# Substitutions in a nanobody designed against a TY-Chap domain

The target is the TY-Chap N-terminal domain-containing protein of Nocardia nova: MDEVVALVRRTLAATTGDGDDVAVLTAGAGFVQWLGYPDAVQIEITHPALAQRKSWWRRSSPPNPLREAKIAALTDLGFTQGPVNYGREISTTELDWDQIAAIIASVLDRVLDVRDADSISIETF

The starting nanobody is: QVQLVESGGGLVQPGRSLRLSCAASGYIRSIKYMAWYRQAPGKQRELVASITSGGRTRYADSVKGRFTISRDNGKNTVYLQMNSLKPEDTAVYYCNVDFFGYWGQGTQVTVSS

Here is the predicted structure of the unmutated complex.
């Protein structure tokens, strides 16, 4: 976990200054991505387990405990559902960059099931 | 407040070209990220191309070499030049600004003989 936090913190530094603007951290079938500003970050998350399985003979999907647990984790971490992905904008007037990195690492742990920094593929642009 | 207006969709034959446009208005911040997504019937919405304010671009593998994303800084407008269109490019194309922030209503692109 500390190694993942450190990785995220370095990637935030690379994407909230004069360099790149976007990071995409891929783990397995899911990813966490963000758009960086000098004083804020807009974070998005997706994972196939967050998708609601639809049934053509029912008006709503049956409960899915795995999906519900991941949504609960995202809700605990302040994320809300958008048209495609879950997201949160965080300003550095609310939390410092170390705290923001910890939140992103918690998403990687609780939603993408990341335990090891080596399992994360990083792209910045 | 913020409005995204897509245009340029239509019905075309395979191998032809289309140019999509998306104009953003009412946005308070400088726009850092503009993107095109598409959604074919029965499929999830997928990224087609994106461009940052610094001009860096990203493309889905299925469109590399055929599609070009660009932006006009003075007009807050993003474009998608779509060359060598194939039937599998048939979809509703959506404009996106700053990730989950703002989305257009979509423009239909249909590629059929």
């Amino acid at each position: 976990m500390d190694e993942v936090v450190a990785l995220v913190r370095r990637t935030l530094a690379a994407t909230t200054g004069d360099g790149d603007d976007v990071a995409v951290l891929t783990a397995g079938a899911g990813f966490v991505q963000w758009l960086g500003y000098p004083d804020a970050v807009q974070i998005e998350i997706t994972h196939p387990a967050l998708a609601q399985r639809k049934s053509w003979w029912r008006r709503s999907s049956p409960p899915n405990p795995l999906r519900e647990a991941k949504i609960a984790a995202l809700t605990d971490l302040g994320f809300t559902q958008g048209p495609v992905n879950y997201g949160r904008e965080i300003s550095t007037t609310e939390l410092d960059w170390d705290q923001i990195a910890a939140i992103i690492a918690s998403v990687l742990d609780r939603v993408l099931d990341v335990r090891d920094a080596d399992s994360i593929s990083i792209e910045t642009f | 407040q913020v409005q995204l207006v897509e245009s340029g969709g239509g019905l075309v034959q395979p191998g032809r070209s289309l140019r999509l446009s998306c104009a953003a208005s009412g946005y308070i911040r400088s726009i850092k990220y503009m993107a095109w997504y598409r959604q074919a019937p029965g499929k999830q919405r997928e990224l087609v191309a994106s461009i940052t304010s610094g001009g860096r671009t990203r493309y889905a593998d299925s469109v590399k070499g055929r599609f070009t994303i660009s932006r006009d800084n003075g007009k807050n407008t993003v474009y998608l030049q779509m060359n060598s269109l194939k039937p599998e490019d048939t979809a509703v194309y959506y404009c996106n600004v700053d990730f989950f922030g703002y989305w257009g209503q979509g423009t239909q692109v249909t590629v059929s003989s």

The site lies mainly on the target's strands. It includes hydrophobic Leu35, Tyr37 and Phe125, polar Gln42, and acidic Asp21, Glu44, Glu89 and Glu123, with Val84 on a loop. Numbering runs sequentially along each chain rather than following an antibody scheme.

Every structure, and every gain, loss or lack of change described here, is estimated by computation rather than measured. Each trial makes substitutions in the nanobody and is compared with the baseline, the best design so far.

## Trial 1: Asp98 to Gln, Phe99 to Tyr, Phe100 to Trp

Q: How does CDR3 fare with a neutral amide and larger aromatics?

A: The variant ranks worse. Originally, Asp98 hydrogen-bonds to target Tyr37, Phe99 rests against target Gln33, Trp34, Leu35 and Glu44, and Phe100 lies along target Glu44, Gly87 and Arg88. The variant cannot be placed reliably, so its contacts offer no explanation. The starting design remains the baseline.

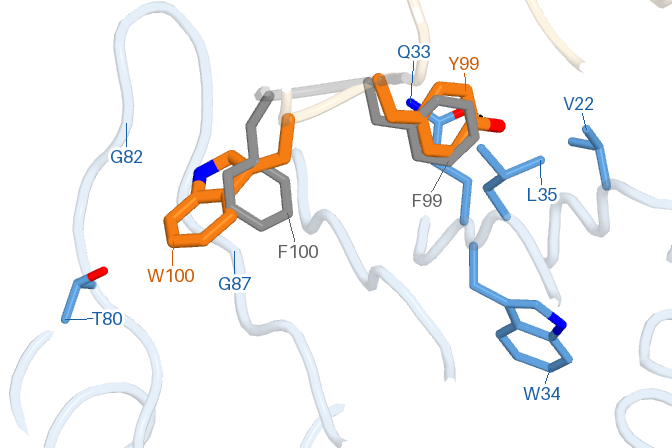
Phe99 to Tyr and Phe100 to Trp near target Trp34, Leu35 and Gly87, with old side chains gray, new ones orange and target residues blue. The close-ups each come from a single predicted structure, whose polar contacts are dashed; the text goes by what most predictions agree on, which may be fewer bonds.

## Trial 2: Thr57 to Ile, Asp98 to Glu, Gly101 to Ser

Q: What follows from a more hydrophobic CDR2, plus a longer acid and a hydroxyl in CDR3?

A: This is a better predicted binder and becomes the baseline. Glu98 keeps the aspartate's contacts with target Leu35 and Tyr37. Ser101 hydrogen-bonds to target Gln42, where glycine had no lasting contact, and neither residue at 57 steadily engages the target. Binder Phe100 also reaches Gln42, and binder Arg56 pairs with target Glu123. The added polar contacts may help, but no substitution is isolated.

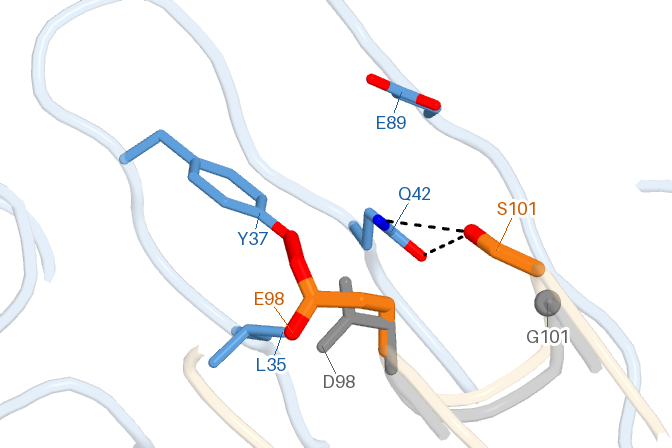
Asp98 to Glu and Gly101 to Ser beside target Leu35, Tyr37 and Gln42.

## Trial 3: Arg29 to Leu, Tyr33 to Asp, Ser101 to Gly

Q: What happens when CDR1 becomes more acidic and CDR3 loses a hydroxyl?

A: The variant ranks far worse, and the baseline stands. Arg29 and Tyr33 normally lean against target Tyr37 and Leu35, respectively, while Ser101 bonds to target Gln42. The new binding arrangement is uncertain, but aspartate is plausibly a poor neighbor for leucine.

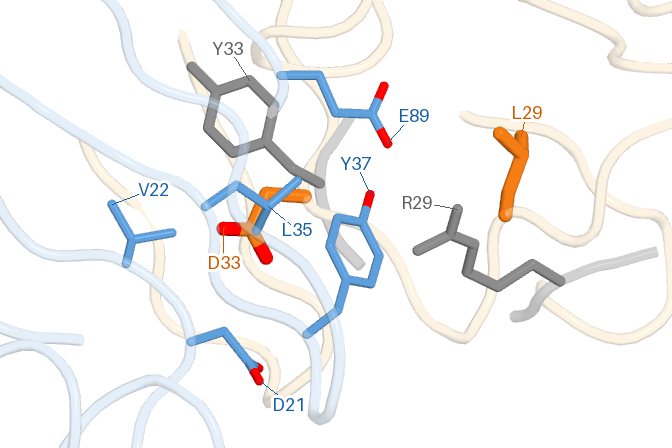
Tyr33 to Asp and Arg29 to Leu, overlaid on the earlier pose near target Leu35 and Tyr37.

## Trial 4: Arg58 to Lys, Glu98 to Asp, Ser101 to Asp

Q: How does a lysine in CDR2 combine with aspartates in CDR3?

A: The set is predicted to be strongly deleterious and is dropped. In the baseline, Arg58 meets target Glu123 and Phe125, while Glu98 and Ser101 hydrogen-bond to target Tyr37 and Gln42. No dependable pose emerges, though extra negative charge may be unwelcome at this acidic site.

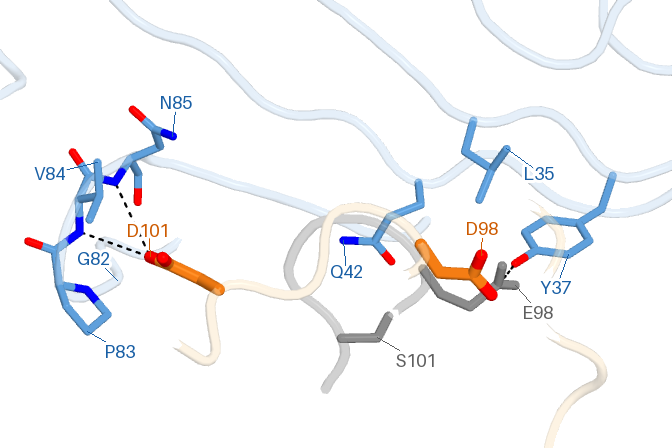
Glu98 to Asp and Ser101 to Asp, with target Tyr37, Gln42 and Val84.

## Trial 5: Arg29 to Pro, Tyr33 to Val, Phe99 to Pro

Q: What do two prolines and a valine do in CDR1 and CDR3?

A: They give a much poorer predicted binder, which is discarded. The replaced side chains cover target Tyr37, Leu35 and the patch around Trp34. The variant's placement is unresolved; smaller residues probably cover less surface, and proline may distort the loops.

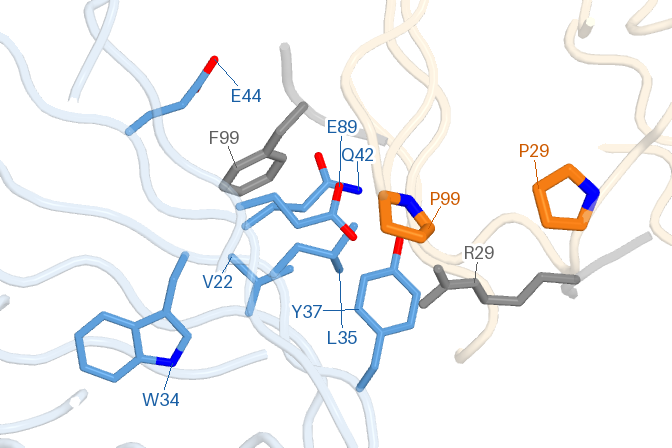
Phe99 to Pro and Arg29 to Pro, overlaid on the earlier pose near target Trp34 and Tyr37.

## Trial 6: Phe99 to Tyr

Q: What is the effect of one added hydroxyl in CDR3?

A: It is predicted to be deleterious, so Phe99 stays. Tyrosine retains target Gln33, Trp34, Leu35 and Glu44 but loses Val22, and binder Phe100 loses touch with target Glu89. The hydroxyl may shift the ring without gaining a compensating hydrogen bond.

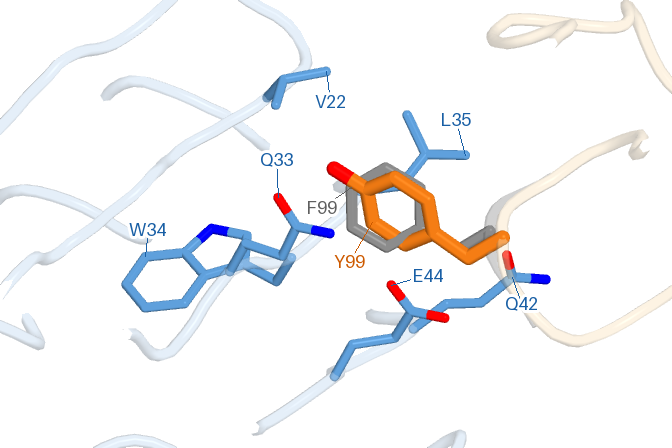
Phe99 to Tyr among target Val22, Trp34 and Leu35.

## Trial 7: Arg56 to Tyr, Glu98 to Met, Phe100 to Met

Q: How do tyrosine in CDR2 and methionines in CDR3 compare with the baseline?

A: They rank much worse and are not kept. Tyr56 still touches target Phe125, but its salt bridge to Glu123 becomes a hydrogen bond. Met98 only grazes the target, losing the bond to target Tyr37. Met100 leaves target Gln42, Arg88 and Glu89 for Gly82, Asn85 and Tyr86. A new backbone bond from binder Ser30 to target Tyr37 apparently cannot compensate.

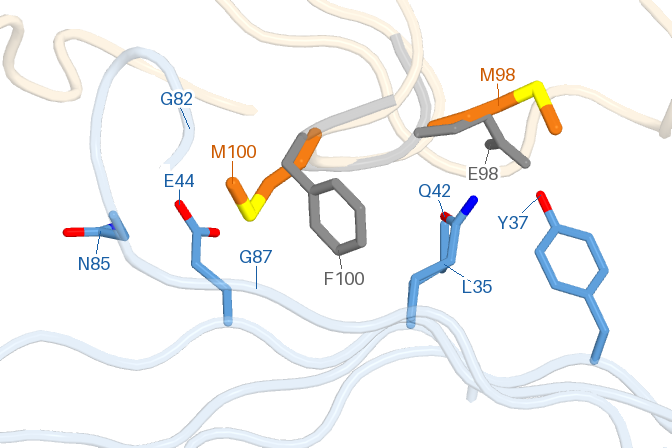
Phe100 to Met and Glu98 to Met, with target Tyr37, Asn85 and Gly87.

## Trial 8: Glu98 to Ile, Phe99 to His, Phe100 to Gln

Q: What if the polar and hydrophobic positions in CDR3 swap character?

A: Predicted binding is far poorer, leaving the baseline in place. Isoleucine cannot reproduce the side-chain bond to target Tyr37, and the polar replacements probably cover target Leu35 and Gly87 less well than phenylalanines do. Without a trustworthy pose, this remains inference.

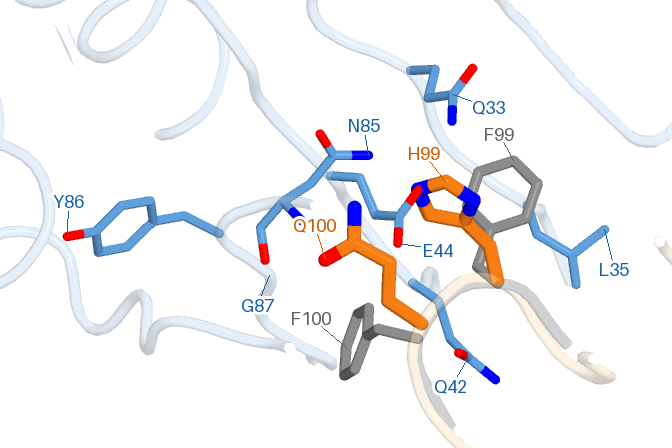
Phe99 to His and Phe100 to Gln, overlaid on the earlier pose near target Leu35 and Gly87.

## Trial 9: Phe99 to Tyr, Phe100 to Trp, Ser101 to Lys

Q: How does CDR3 fare with larger aromatics and a positive charge?

A: The variant ranks better, and all three substitutions enter the baseline. Lys101 trades serine's bond to target Gln42 for a salt bridge with Glu89. Trp100 gives up target Gln42 and Glu89, reaches Ile43 and Tyr86, and bonds through its backbone to Glu44. Tyr99 again loses target Val22.

In CDR1, Tyr27, Arg29 and Ser30 gain polar contacts with target Gln42, Asp39 and Tyr37, respectively. Binder Lys32, Thr52 and Arg56 lose their contacts with target Leu35, Phe125 and Glu123. Since Tyr99 alone ranks worse, the benefit probably involves Trp100, Lys101 or the combination.

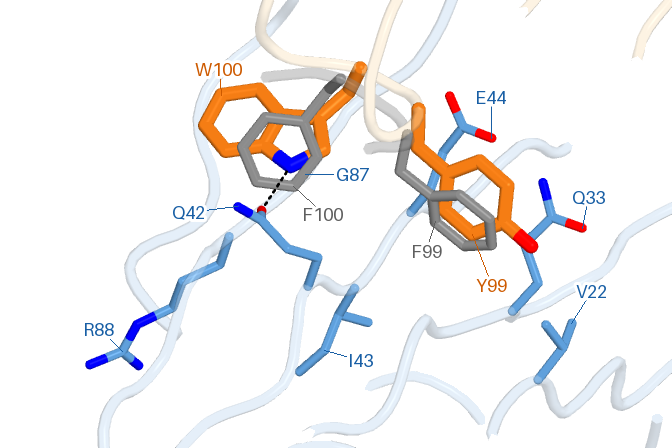
Phe100 to Trp and Phe99 to Tyr beside target Gln33, Ile43 and Glu44.

## Trial 10: Tyr27 to Gly, Tyr99 to Arg, Tyr102 to Phe

Q: What comes of replacing three tyrosines across CDR1 and CDR3?

A: The result is a far poorer predicted binder and is set aside. Glycine removes the side chain that bonds to target Gln42, and arginine puts a charge where a ring covers target Leu35. Tyr102 merely brushes the target, so it may matter less, though the variant's pose is unclear.

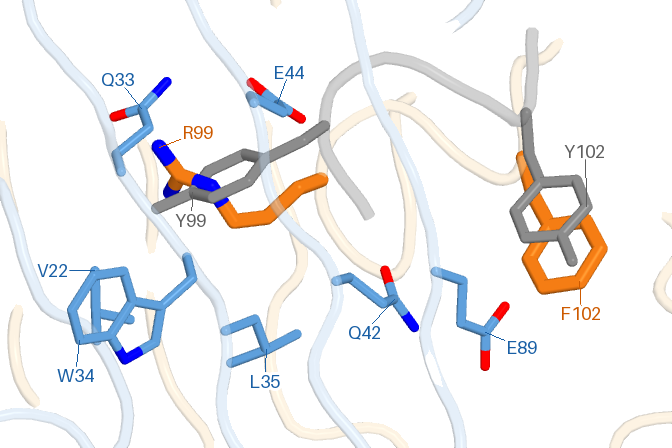
Tyr99 to Arg and Tyr102 to Phe, with target Leu35, Gln42 and Glu89.

## Trial 11: Trp100 to Leu

Q: What does an aliphatic side chain do at this CDR3 position?

A: Leucine is predicted to be strongly deleterious, so Trp100 stays. Tryptophan spreads over target Ile43, Glu44 and Tyr86 through Arg88, whereas the leucine variant has no reliable placement. A broad, flat ring probably suits the surface over Gly87, consistent with the methionine and glutamine variants.

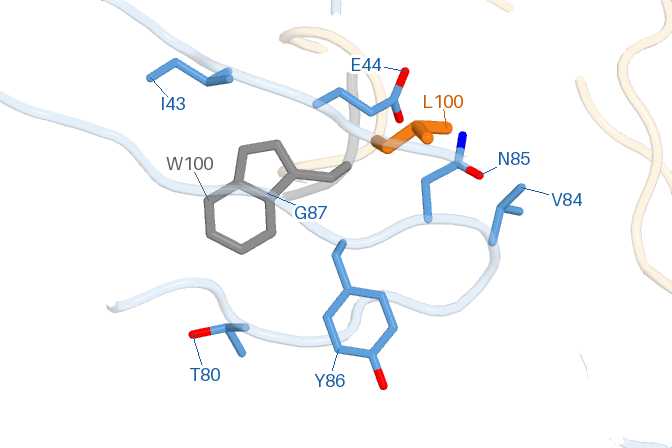
Trp100 to Leu, overlaid on the earlier pose near target Ile43, Tyr86 and Gly87.

## Trial 12: Arg56 to Trp, Arg58 to Ser, Lys101 to Tyr

Q: What happens when CDR2 and CDR3 shed positive charges?

A: The design ranks far worse and is dropped. In the baseline, Arg56 touches target Phe125, Arg58 has no persistent partner, and Lys101 pairs with target Glu89. Losing that salt bridge and overall charge complementarity may hurt, but the new geometry is uncertain.

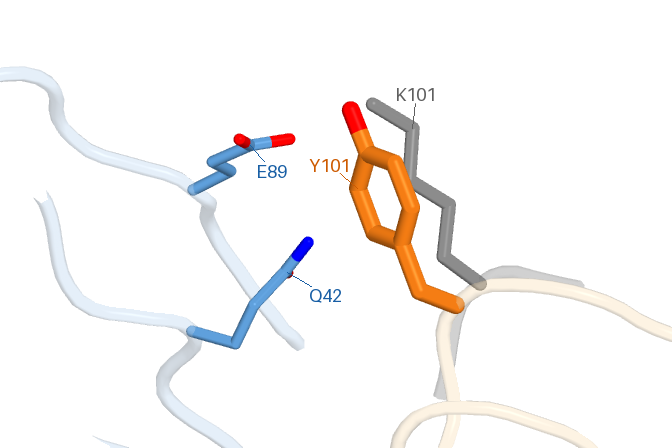
Lys101 to Tyr, overlaid on the earlier pose near target Gln42 and Glu89.

## Trial 13: Lys32 to Glu, Arg56 to Lys, Tyr99 to Val

Q: How does a CDR1 charge reversal fare alongside smaller side chains in CDR2 and CDR3?

A: Much poorer binding is predicted, and the baseline holds. Lys32 pairs with target Asp21 and bonds to the Gly36 backbone; glutamate would likely repel Asp21. The other substitutions may reduce coverage of target Phe125 and Leu35. No pose is firm enough to confirm this.

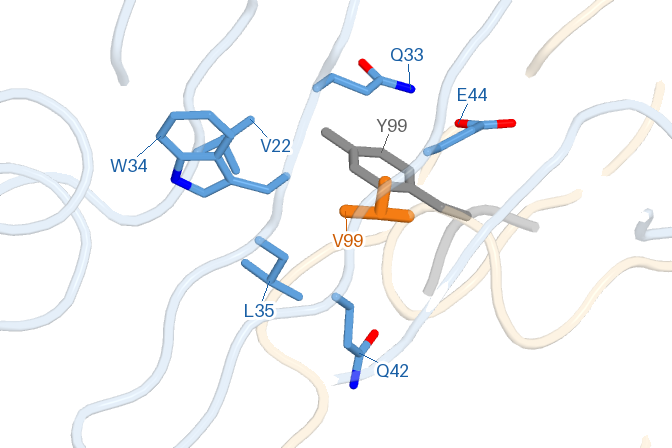
Tyr99 to Val near target Gln33, Trp34 and Leu35.

## Trial 14: Arg29 to Ile

Q: What does a branched hydrophobic residue do here in CDR1?

A: It ranks far worse, so Arg29 remains. Arginine lies against target Tyr37 and forms salt bridges with Asp39 and Glu89; isoleucine holds no steady contact. Binder Tyr27 and Ser30 also lose their hydrogen bonds, suggesting that arginine's reach and charge anchor the loop.

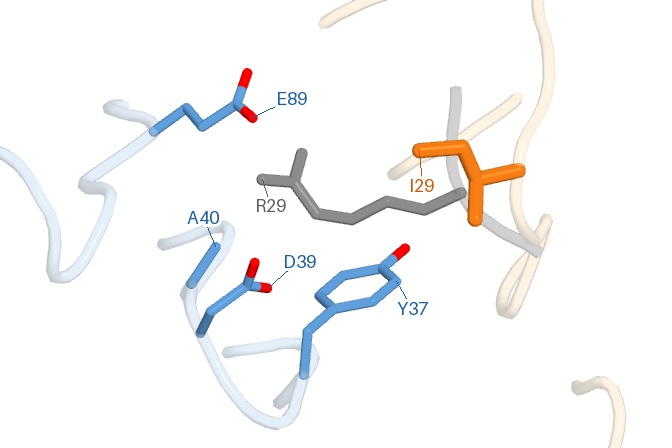
Arg29 to Ile near target Tyr37, Asp39 and Glu89.

## Trial 15: Tyr27 to Phe, Arg29 to Asn, Glu98 to Thr

Q: How do smaller, uncharged side chains perform in CDR1 and CDR3?

A: Together they are predicted to be highly deleterious and are not retained. Phe27 lacks the hydroxyl for target Gln42, Asn29 loses arginine's salt bridges, and neither stays in contact. Thr98 touches target Gln42 instead of Leu35 and Tyr37, while binder Ser30 loses its backbone bond. The CDR1 losses echo trial 14.

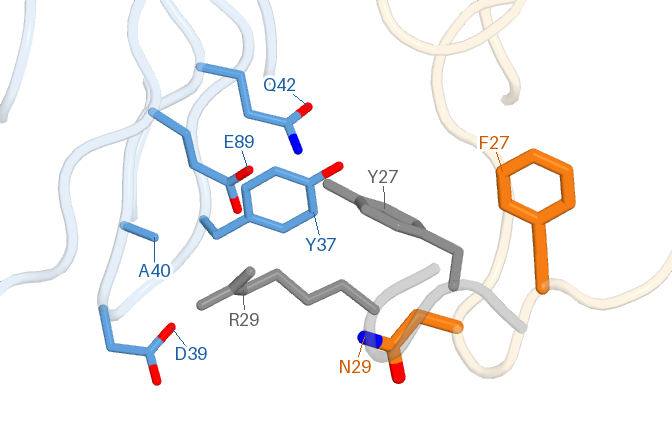
Arg29 to Asn and Tyr27 to Phe, with target Asp39, Gln42 and Glu89.

## Trial 16: Glu98 to Gln

Q: What changes when this CDR3 acid becomes an amide?

A: The variant is a better predicted binder and becomes the baseline. Gln98 preserves the contacts with target Leu35 and Tyr37 and adds a hydrogen bond to Gln42. Binder Lys32 regains target Leu35, and Arg56 regains Glu123. The amide probably helps by donating hydrogen bonds and removing negative charge. Residues 98 to 100 now match trial 1, which ranks worse with Thr57 and Gly101, so context evidently matters.

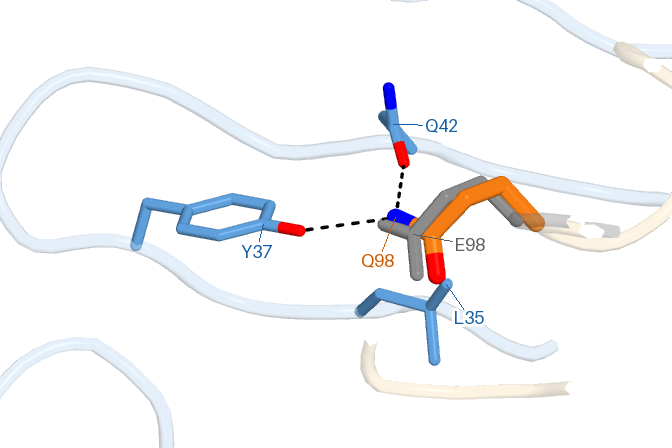
Glu98 to Gln beside target Leu35, Tyr37 and Gln42.

## Trial 17: Tyr33 to Asn, Arg56 to Ala, Tyr99 to Asn

Q: What follows from shrinking a side chain in each CDR?

A: The variant ranks far worse and is discarded. Both tyrosines normally cover target Leu35, while Arg56 engages target Glu123 and Phe125. The shorter replacements probably cannot supply these contacts, although their placement is unresolved.

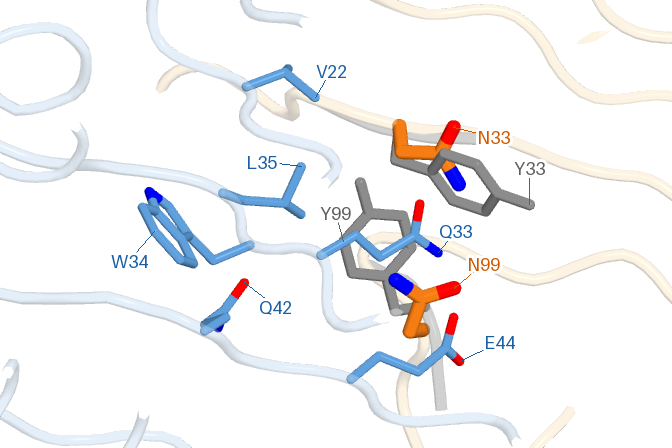
Tyr99 to Asn and Tyr33 to Asn, overlaid on the earlier pose near target Trp34 and Leu35.

## The resulting design

The best design, from trial 16, carries Ile57, Gln98, Tyr99, Trp100 and Lys101. It ranks far better than the start, and its interface is predicted with confidence.

Its sequence is: QVQLVESGGGLVQPGRSLRLSCAASGYIRSIKYMAWYRQAPGKQRELVASITSGGRIRYADSVKGRFTISRDNGKNTVYLQMNSLKPEDTAVYYCNVQYWKYWGQGTQVTVSS

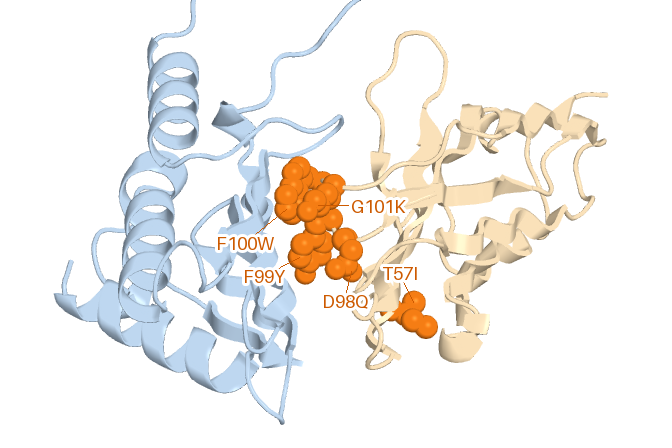
The final complex, with the target pale blue, the binder pale orange and side chains that differ from the start as orange spheres.

## What this target wants

The predictions favor aromatic coverage surrounded by positive charges. Binder positions 33 and 99 place rings against target Leu35, and position 100 suits a broad aromatic over Gly87. Tyrosine has no demonstrated advantage over phenylalanine at 99. Glutamine is favored at 98, bonding to target Tyr37 and Gln42, and binder Tyr27 also bonds to Gln42.

Binder Arg29, Lys32, Arg56 and Lys101 meet the target's Asp39, Asp21, Glu123 and Glu89, respectively. Framework Tyr37, Arg45 and Trp103 touch target Val84, but are never varied.

The predictions disfavor shrinking the interface aromatics, removing these positive charges or adding acids. Single substitutions support Arg29, Gln98 and Trp100 most directly; the remaining preferences rest largely on modelled contacts and combined changes.